Designing an antibody Fv against acyl carrier protein

The target is acyl carrier protein from Thermosynechococcus vestitus.

Target sequence: MNQSEILEKVKAIVADQLSVDPEKVVPEASFAEDLNADSLDSVELIMALEEEFGVEIPDEEAEKLKTVQDVLDFINNKVAA

Starting VH and VL, each numbered sequentially: VH: EVQLQQSGPELVKPGASVKMSCKASGYPFTSFKIHWVKQKPGQGLEWIGYIYPLKDDIKYNEKFKGKATLTSDKSSSTAYMELSSLTSEDSAVYYCARLIPNNYWGQGTLVTVSA VL: DIVMTQSPATLSVTPGDRVSLSCRASQSISILVHWYRQKSHESPRLLIKYTSELVSGIPSRFSGSGSGSDFTLSINSVEPEDVGVYYCQNGFTLVETFGSGTKLEIK

Co-folded model of the target and the binder:
């Protein structure tokens, strides 16, 4: 799975879970500030990402994921095997 | 295991309304959108809309605004669709589904509108 | 709304044939196309997501390719169990749209 495919899947998942325009889901976008995610949105988003990518995102790691880029970095690190 | 169990077939008269159900189990019901899809006999799939129970967020295909009404009951993990002012064009199988990233479909509810 | 156009409408084949089903979107949708098969009297079943990612449990004879607005589902060697109608789906927008379908049947 290459990085451009990861980006497109992440964008699609984030846009779907937050019910926002996919074009707003850019790497620098903040979940809270730019995409209006609340704490319940964050939990559901993490669950969707774990399911799609087959990874585990512990709560302490999830709290560090503030932007779309943070998610991309985490996913790339986990799937680099 | 994730399951979407839909209510049984309906035989209804033109001008009436029908309300069908989609009971979810095996997952946190409020956390995922439930989509509704229409399929007329021998024809393709037509998206009606979704309901996202967590946020009470509902979106309709413009074609179905005024025809379909989506609701849910969080306590019973059940989504509902009501179709109003029925005509023969509404005779179809109606599916509820969880779509991407995980894909689960109900078995469908057959609605037959007959005079 | 994004219109998904599928071709051919019907494809009649012999077991073992390699087949390709086409799906064209009315605008670029990146890699955000999903493919379903619906067998007679059954609900649709997801085969491929994100253009080329095979869903767990789907045989490796199925594959997907494309990007932008042109997408293809391929079956390397058709088996009798592959009979059904194949739909592509726009995954780019919150408004979900399906193609008109390609019916695959055995001669």
């Amino acid at each position: 799975m290459n990085q451009s495919e990861i980006l497109e899947k992440v964008k699609a998942i984030v846009a779907d879970q937050l019910s926002v325009d996919p074009e707003k889901v850019v790497p620098e976008a903040s979940f809270a500030e730019d995409l209006n995610a609340d704490s319940l949105d964050s939990v559901e988003l993490i669950m969707a990402l774990e399911e799609e990518f087959g990874v585990e995102i512990p709560d302490e790691e999830a709290e560090k994921l503030k932007t779309v880029q943070d998610v991309l970095d985490f996913i790339n690190n986990k799937v680099a095997a | 295991e994730v399951q979407l169990q839909q209510s049984g077939p309906e035989l209804v008269k033109p001008g009436a309304s029908v309300k069908m159900s989609c009971k979810a189990s095996g997952y946190p019901f409020t956390s995922f959108k439930i989509h509704w899809v229409k399929q007329k006999p021998g024809q393709g799939l037509e998206w009606i809309g979704y309901i996202y129970p967590l946020k009470d967020d509902i979106k309709y295909n413009e074609k179905f605004k005024g025809k379909a009404t989506l609701t849910s009951d969080k306590s019973s993990s059940t989504a509902y669709m009501e179709l109003s002012s029925l005509t023969s064009e509404d005779s179809a199988v109606y599916y509820c589904a969880r779509l991407i990233p995980n894909n689960y479909w109900g078995q469908g509810t057959l609605v037959t509108v007959s005079a | 709304d994004i219109v998904m156009t599928q071709s051919p409408a019907t494809l009649s084949v012999t077991p073992g044939d390699r087949v390709s089903l086409s799906c064209r979107a009315s605008q670029s949708i990146s890699i955000l196309v999903h493919w379903y098969r619906q067998k007679s009297h059954e609900s649709p079943r997801l085969l491929i997501k994100y253009t080329s990612e095979l869903v767990s449990g789907i045989p490796s004879r199925f594959s997907g390719s494309g990007s932008g607005s042109d997408f293809t589902l391929s079956i390397n060697s058709v088996e009798p169990e592959d009979v059904g109608v194949y739909y592509c789906q726009n995954g780019f927008t919150l408004v979900e749209t399906f193609g008109s379908g390609t019916k695959l049947e055995i001669k």

Nothing here was measured in a laboratory: every structure is a computer prediction, and every outcome is judged from the modelled interface.

The first mutant, VL I31P + VL L94P, is predicted to be deleterious. In the starting design, Ile31 in CDR-L1 rests against the target's helical Glu5 and Glu8, and Leu94 in CDR-L3 against its loop residue Ser19. The mutant cannot be placed reliably on the target. Proline restricts the backbone and may distort either loop, but the two effects cannot be separated.

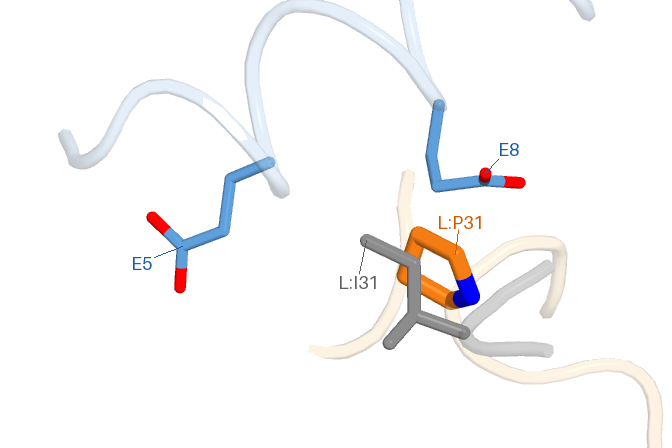
VL I31P near target Glu5 and Glu8, with the old side chain gray, the new one orange and target residues blue. Only one of the repeated predictions is pictured each time, with dashes for its possible hydrogen bonds; only those that persist from model to model count as bonds in the text.

VH D57Y is predicted to weaken binding. Asp57 in CDR-H2 hydrogen bonds to target Ser19, whereas tyrosine leaves the binding geometry uncertain. A bulky ring may be hard to accommodate beside this target loop.

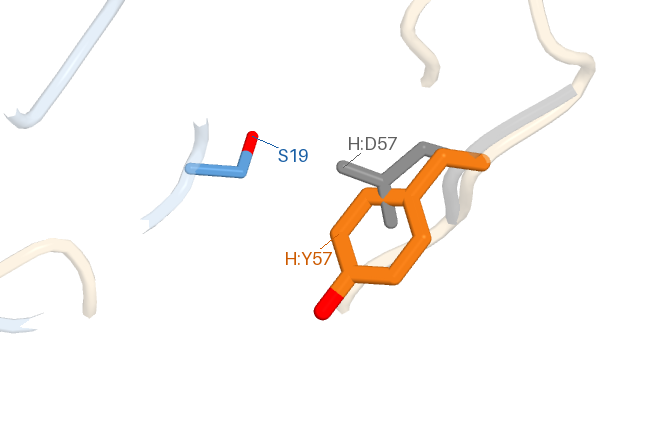
VH D57Y laid onto the earlier pose, beside target Ser19.

For VH S31N, the predicted effect is neutral. Ser31 in CDR-H1 both touches and hydrogen bonds to Glu44 on a target helix. Asparagine keeps the contact without the bond, which suggests that this bond is dispensable here. The starting design remains the best so far.

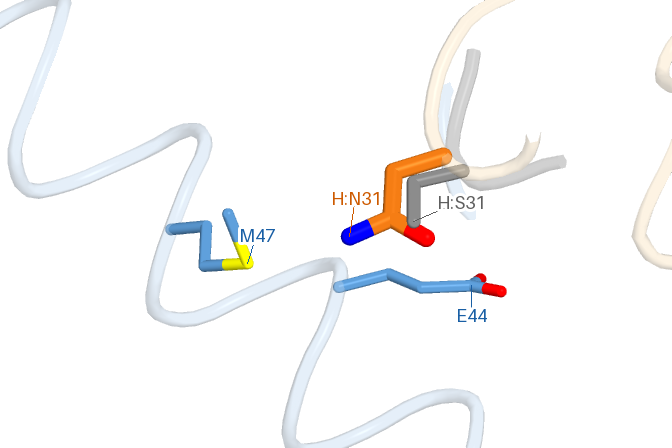
VH S31N with target Glu44 and Met47.

VH D57G + VL L32I is also predicted to be neutral. Glycine gives up the hydrogen bond to target Ser19, while isoleucine in CDR-L1 sits on target Ala12 just as leucine does. Elsewhere, VH Lys55 gains a salt bridge to target Asp38, and VL Phe92 meets target Pro22. These gains may offset the lost bond, or the bond may matter little. Neither edit is kept.

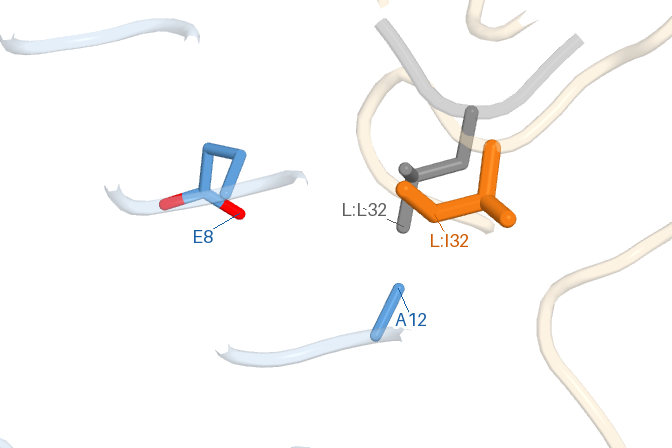
VL L32I with target Glu8 and Ala12.

VL G91F is predicted to strengthen binding. Gly91 in CDR-L3 has no consistent contact, but phenylalanine reaches Ala12 on a target helix. Alanine's small methyl group leaves room for a ring to approach, so the edit probably buries more nonpolar surface. VH gains contacts too: the Ser31 backbone bonds to target Gln17, Phe32 meets target Glu51, and Ile100 meets target Asp16. This becomes the best design so far.

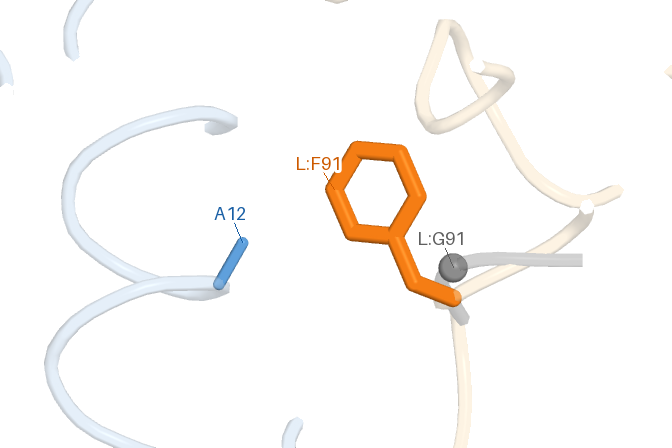
VL G91F with target Ala12.

Built on that design, VH S31V + VH N102Y is predicted to be deleterious. Valine keeps the backbone bond to target Gln17 but can only lean against target Glu44. In CDR-H3, tyrosine likewise trades Asn102's hydrogen bond to target Glu51 for simple contact. VH Phe32 loses Glu51, and VL Tyr50 loses its bond to target Glu52. Fewer polar partners for this acidic surface could explain the decline, although neither edit is isolated.

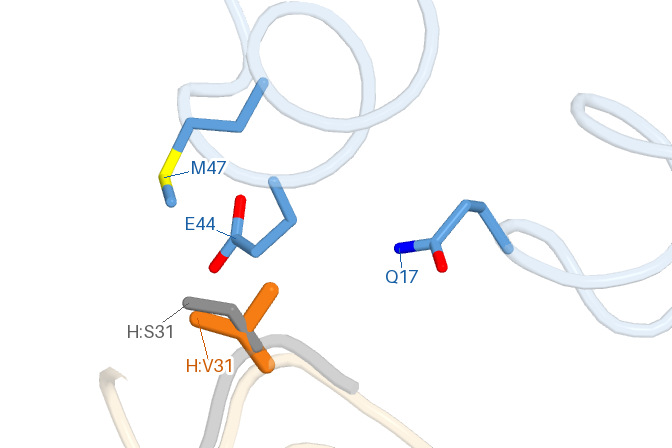
VH S31V with target Gln17, Glu44 and Met47.

VL I31D + VL L32F is predicted to weaken binding greatly. The original side chains cover target Glu5, Glu8 and Ala12, and without them no dependable arrangement emerges. An aspartate beside two glutamates invites repulsion, though the phenylalanine may also contribute.

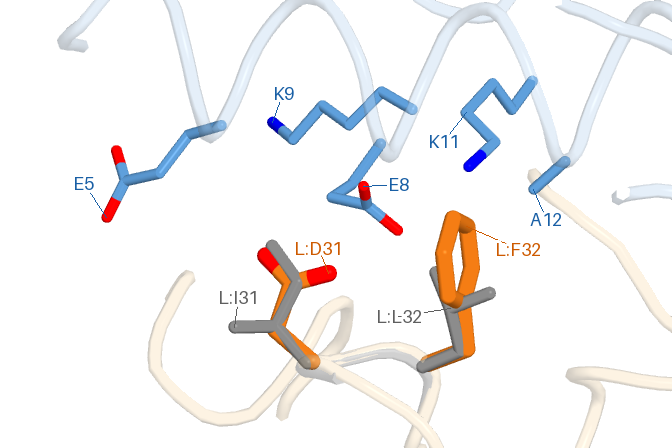
VL I31D + VL L32F laid onto the earlier pose, near target Glu5, Glu8 and Ala12.

With VH N102G + VL F92Y, the prediction is a large gain in binding. Gly102 replaces asparagine's bond to target Glu51 with a backbone bond to target Glu52. In CDR-L3, Phe92 only grazes target Pro22, whereas tyrosine has a hydroxyl and hydrogen bonds to target Glu23.

The surroundings shift as well. VH Tyr104 bonds to Glu51, VH Ile100 moves from target Asp16 to Glu52, and VH Phe32 moves from Glu51 to target Gln17, while VL Lys49 loses its salt bridge to Glu52. Removing a side chain may let CDR-H3 settle more snugly against the helix, but the credit belongs to the pair. Both edits join the best design so far.

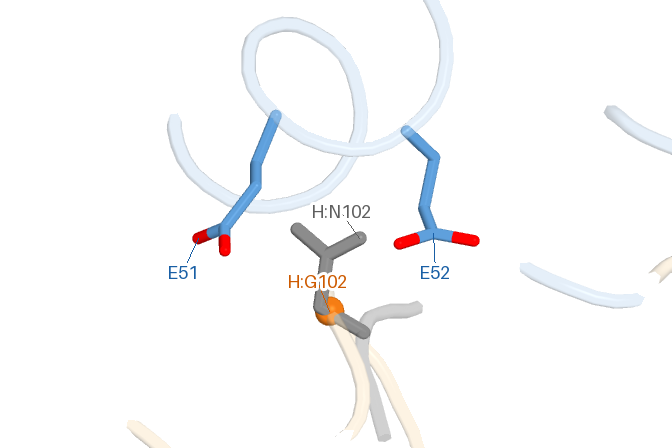
VH N102G with target Glu51 and Glu52.

VL L32R + VL K49S is predicted to be strongly deleterious. Arginine still touches target Ala12 and adds a salt bridge to target Glu8, but it also lies against the similarly charged target Lys11. Framework Lys49 only brushes target Glu52, and serine makes no lasting contact. Glu52 also loses VH Ile100 and its bond to VL Tyr50, and target Met47 loses VH Phe32. A new salt bridge does not guarantee a better interface.

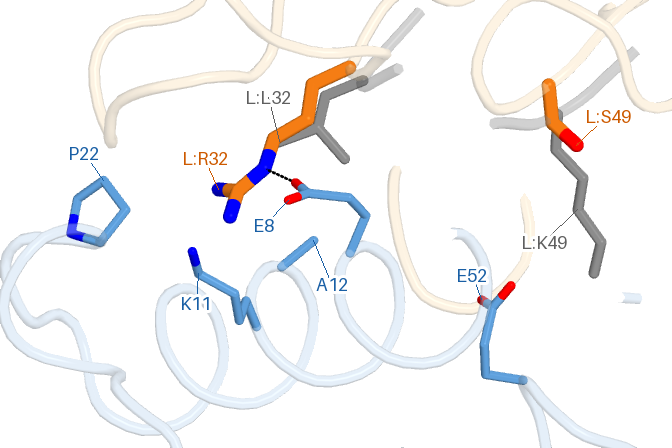
VL L32R + VL K49S with target Glu8, Lys11, Ala12 and Glu52.

Binding is predicted to weaken with VH P101L + VL Y50F. Pro101 in CDR-H3 nestles against target Ala48, Glu51 and Glu52, while leucine contacts target Ile13 instead. In CDR-L2, phenylalanine stays against target Lys9 and Glu52 but lacks the hydroxyl with which Tyr50 bonds to Glu52. Despite gains elsewhere, including a restored salt bridge from VL Lys49, both VH Pro28 and VH Phe32 leave target Met47. The cost could come from the altered loop packing, the missing hydroxyl or both.

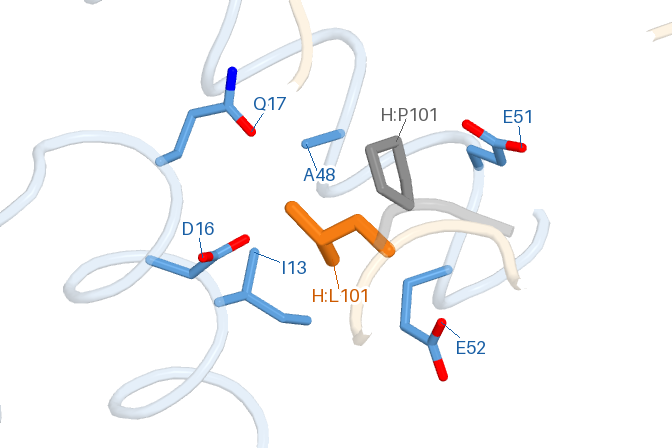
VH P101L with target Ile13, Ala48, Glu51 and Glu52.

VH S31A + VH P101S is predicted to be deleterious. Alanine keeps the backbone bond to target Gln17 and the contact with target Glu44, but loses the side-chain bond. Ser101 hydrogen bonds to target Asp16 and Gln17 in place of proline's helix contacts. As in the previous mutant, VH Phe32 leaves Gln17 and target Met47. This recurring pattern suggests that proline holds a loop shape that supports neighboring contacts, although it is never replaced alone.

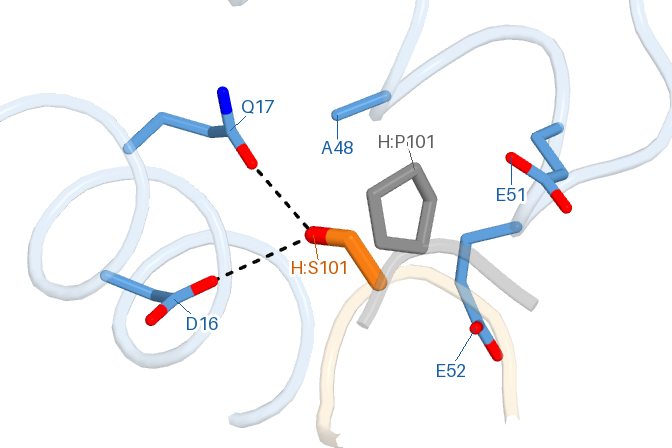
VH P101S with target Asp16, Gln17, Ala48, Glu51 and Glu52.

VL L32Y alone is predicted to weaken binding sharply. Leucine lies on target Ala12, but with tyrosine the complex has no trustworthy placement. There are therefore no new contacts to explain the loss.

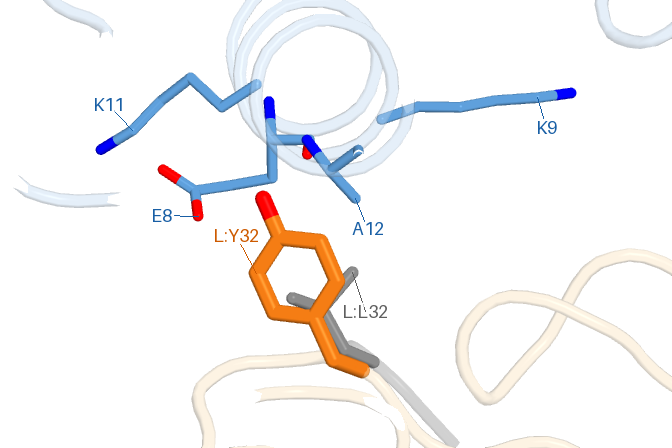
VL L32Y laid onto the earlier pose, near target Glu8, Lys11 and Ala12.

For VH R98Y + VL Y50N, the prediction is strongly deleterious. Arg98 in CDR-H3 forms a salt bridge with target Glu51, and Tyr50 rests on target Lys9 while bonding to target Glu52. The mutant's position on the target is unresolved. Removing both a complementary charge and a ring that spans two helices plausibly costs too much, though their shares are unknown.

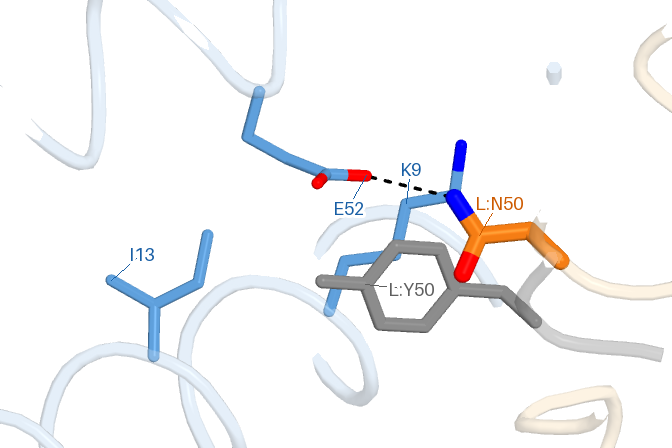
VL Y50N with target Lys9, Ile13 and Glu52.

VH D57E + VL L32Y is predicted to be beneficial. Glutamate, one carbon longer than aspartate, preserves the hydrogen bond to target Ser19. Tyr32 retains leucine's contact with target Ala12, adds contacts with target Glu8 and Pro22, and hydrogen bonds to both the side chain and the backbone of Glu8.

The same tyrosine is strongly unfavorable alone, so in this background D57E makes the difference. Its longer reach may permit a placement that suits the ring, but the unchanged Ser19 contact does not establish this. An edit's predicted effect can depend on a residue in the other chain. The pair is carried into the best design so far.

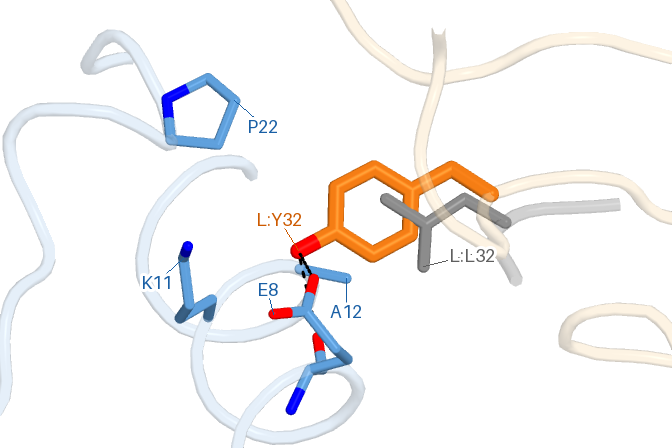
VL L32Y with target Glu8, Ala12 and Pro22.

VH Y52G + VL L94Y is predicted to weaken binding markedly. Tyr52 in CDR-H2 hydrogen bonds to target Gln17, which glycine no longer reaches. Leu94 rests on target Ser19, whereas tyrosine only skims target Asp16. VH Ser31, Phe32 and Ile100 also lose interactions. New salt bridges from VH Lys55 and VL Lys49 apparently cannot make up for the looser hold around Gln17 and Ser19.

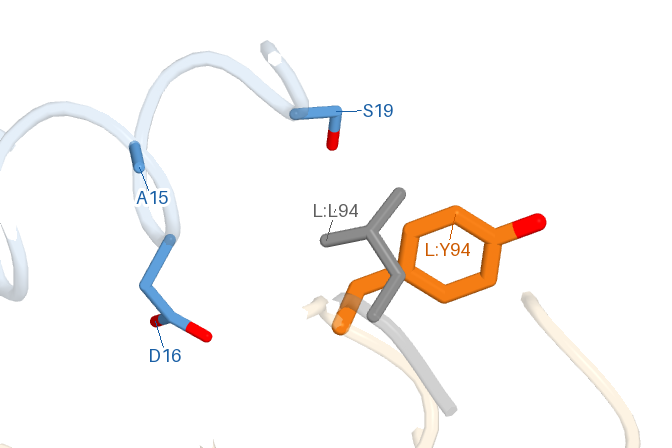
VL L94Y with target Ala15, Asp16 and Ser19.

A large loss of binding is predicted for VL K49M + VL Y50D. Methionine removes a positive charge near target Lys9, but aspartate removes Tyr50's packing on Lys9 and its bond to target Glu52, which a carboxylate would probably repel. The Fv adopts a different pose, with Asp50 bonding to target Gln3 and Ser4 and Met49 grazing target Asn2. These contacts belong to another, less favored arrangement.

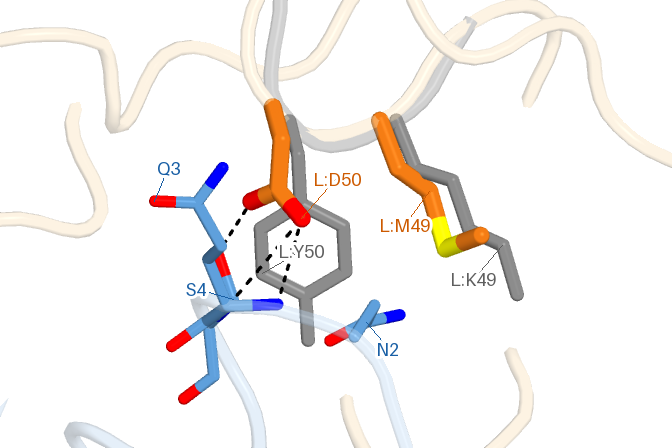
VL K49M + VL Y50D near target Asn2, Gln3 and Ser4, with the old binder laid onto the new pose.

VH G102R is predicted to be deleterious. Arginine loses glycine's backbone bond to target Glu52 and instead lies against target Glu51, bonding to its backbone without forming a salt bridge. Other contacts rearrange, with VH Ile100 leaving Glu52 and VH Phe32 moving from target Gln17 to Glu51. This single edit suggests that a close fit matters more here than a complementary charge.

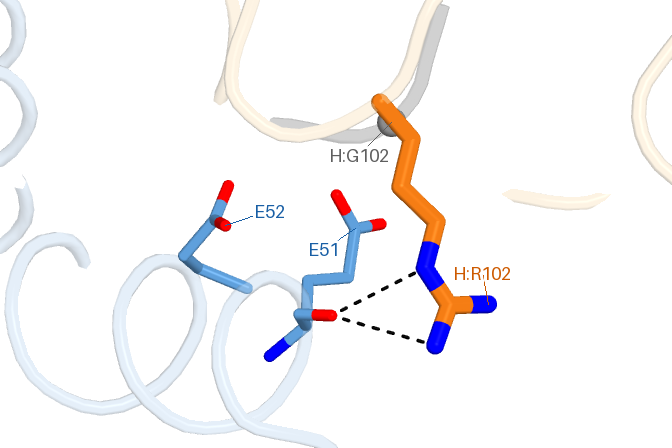
VH G102R with target Glu51 and Glu52.

The best design overall carries VH D57E + VH N102G + VL L32Y + VL G91F + VL F92Y. Its interface is modelled with confidence, and it is predicted to bind far better than the starting design.

Final sequences: VH: EVQLQQSGPELVKPGASVKMSCKASGYPFTSFKIHWVKQKPGQGLEWIGYIYPLKDEIKYNEKFKGKATLTSDKSSSTAYMELSSLTSEDSAVYYCARLIPGNYWGQGTLVTVSA VL: DIVMTQSPATLSVTPGDRVSLSCRASQSISIYVHWYRQKSHESPRLLIKYTSELVSGIPSRFSGSGSGSDFTLSINSVEPEDVGVYYCQNFYTLVETFGSGTKLEIK

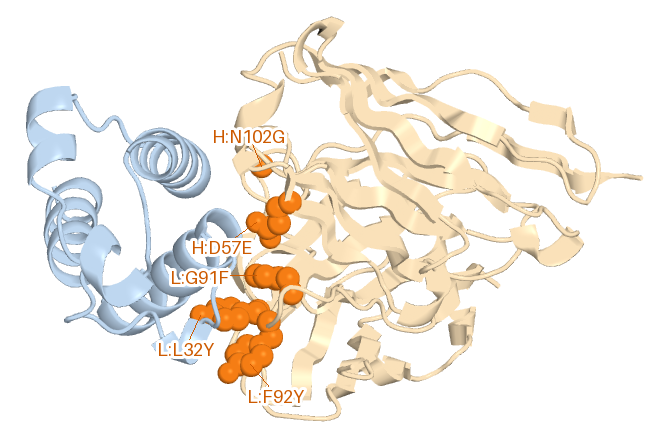
The final complex, with the target pale blue, the binder pale orange and side chains that differ from the start as orange spheres.

Against the target helix bearing Glu44, Met47, Ala48, Glu51 and Glu52, the predictions favor close packing together with polar partners for the glutamates. VH Pro28, Phe32, Leu54, Ile100 and Pro101 supply the packing. VH Arg98 and Tyr104 engage Glu51, while VL Tyr50 and the backbone of VH Gly102 engage Glu52. Nearby, VH Lys55 pairs with target Asp41. A small polar residue suits VH 31.

Around target Asp16, Gln17 and Ser19, the favored design uses hydrogen bonding from VH Lys33, Tyr52 and Glu57, with nonpolar contact from VL Leu94. Across target Glu8, Ala12 and Pro22, it uses hydrophobic VL Ile31 and aromatic side chains at VL 32 and 92, with Tyr32 favored only alongside VH Glu57. Phenylalanine is also favored at VL 91, although its Ala12 contact is not evident in the final model.

The predictions argue against a bulky side chain at VH 102 or tyrosine at VH 57. On the weaker evidence of paired edits, they also discourage replacing VH Pro101 or VL Tyr50, putting proline at VL 31 and 94, and adding charges beside like charges on the target.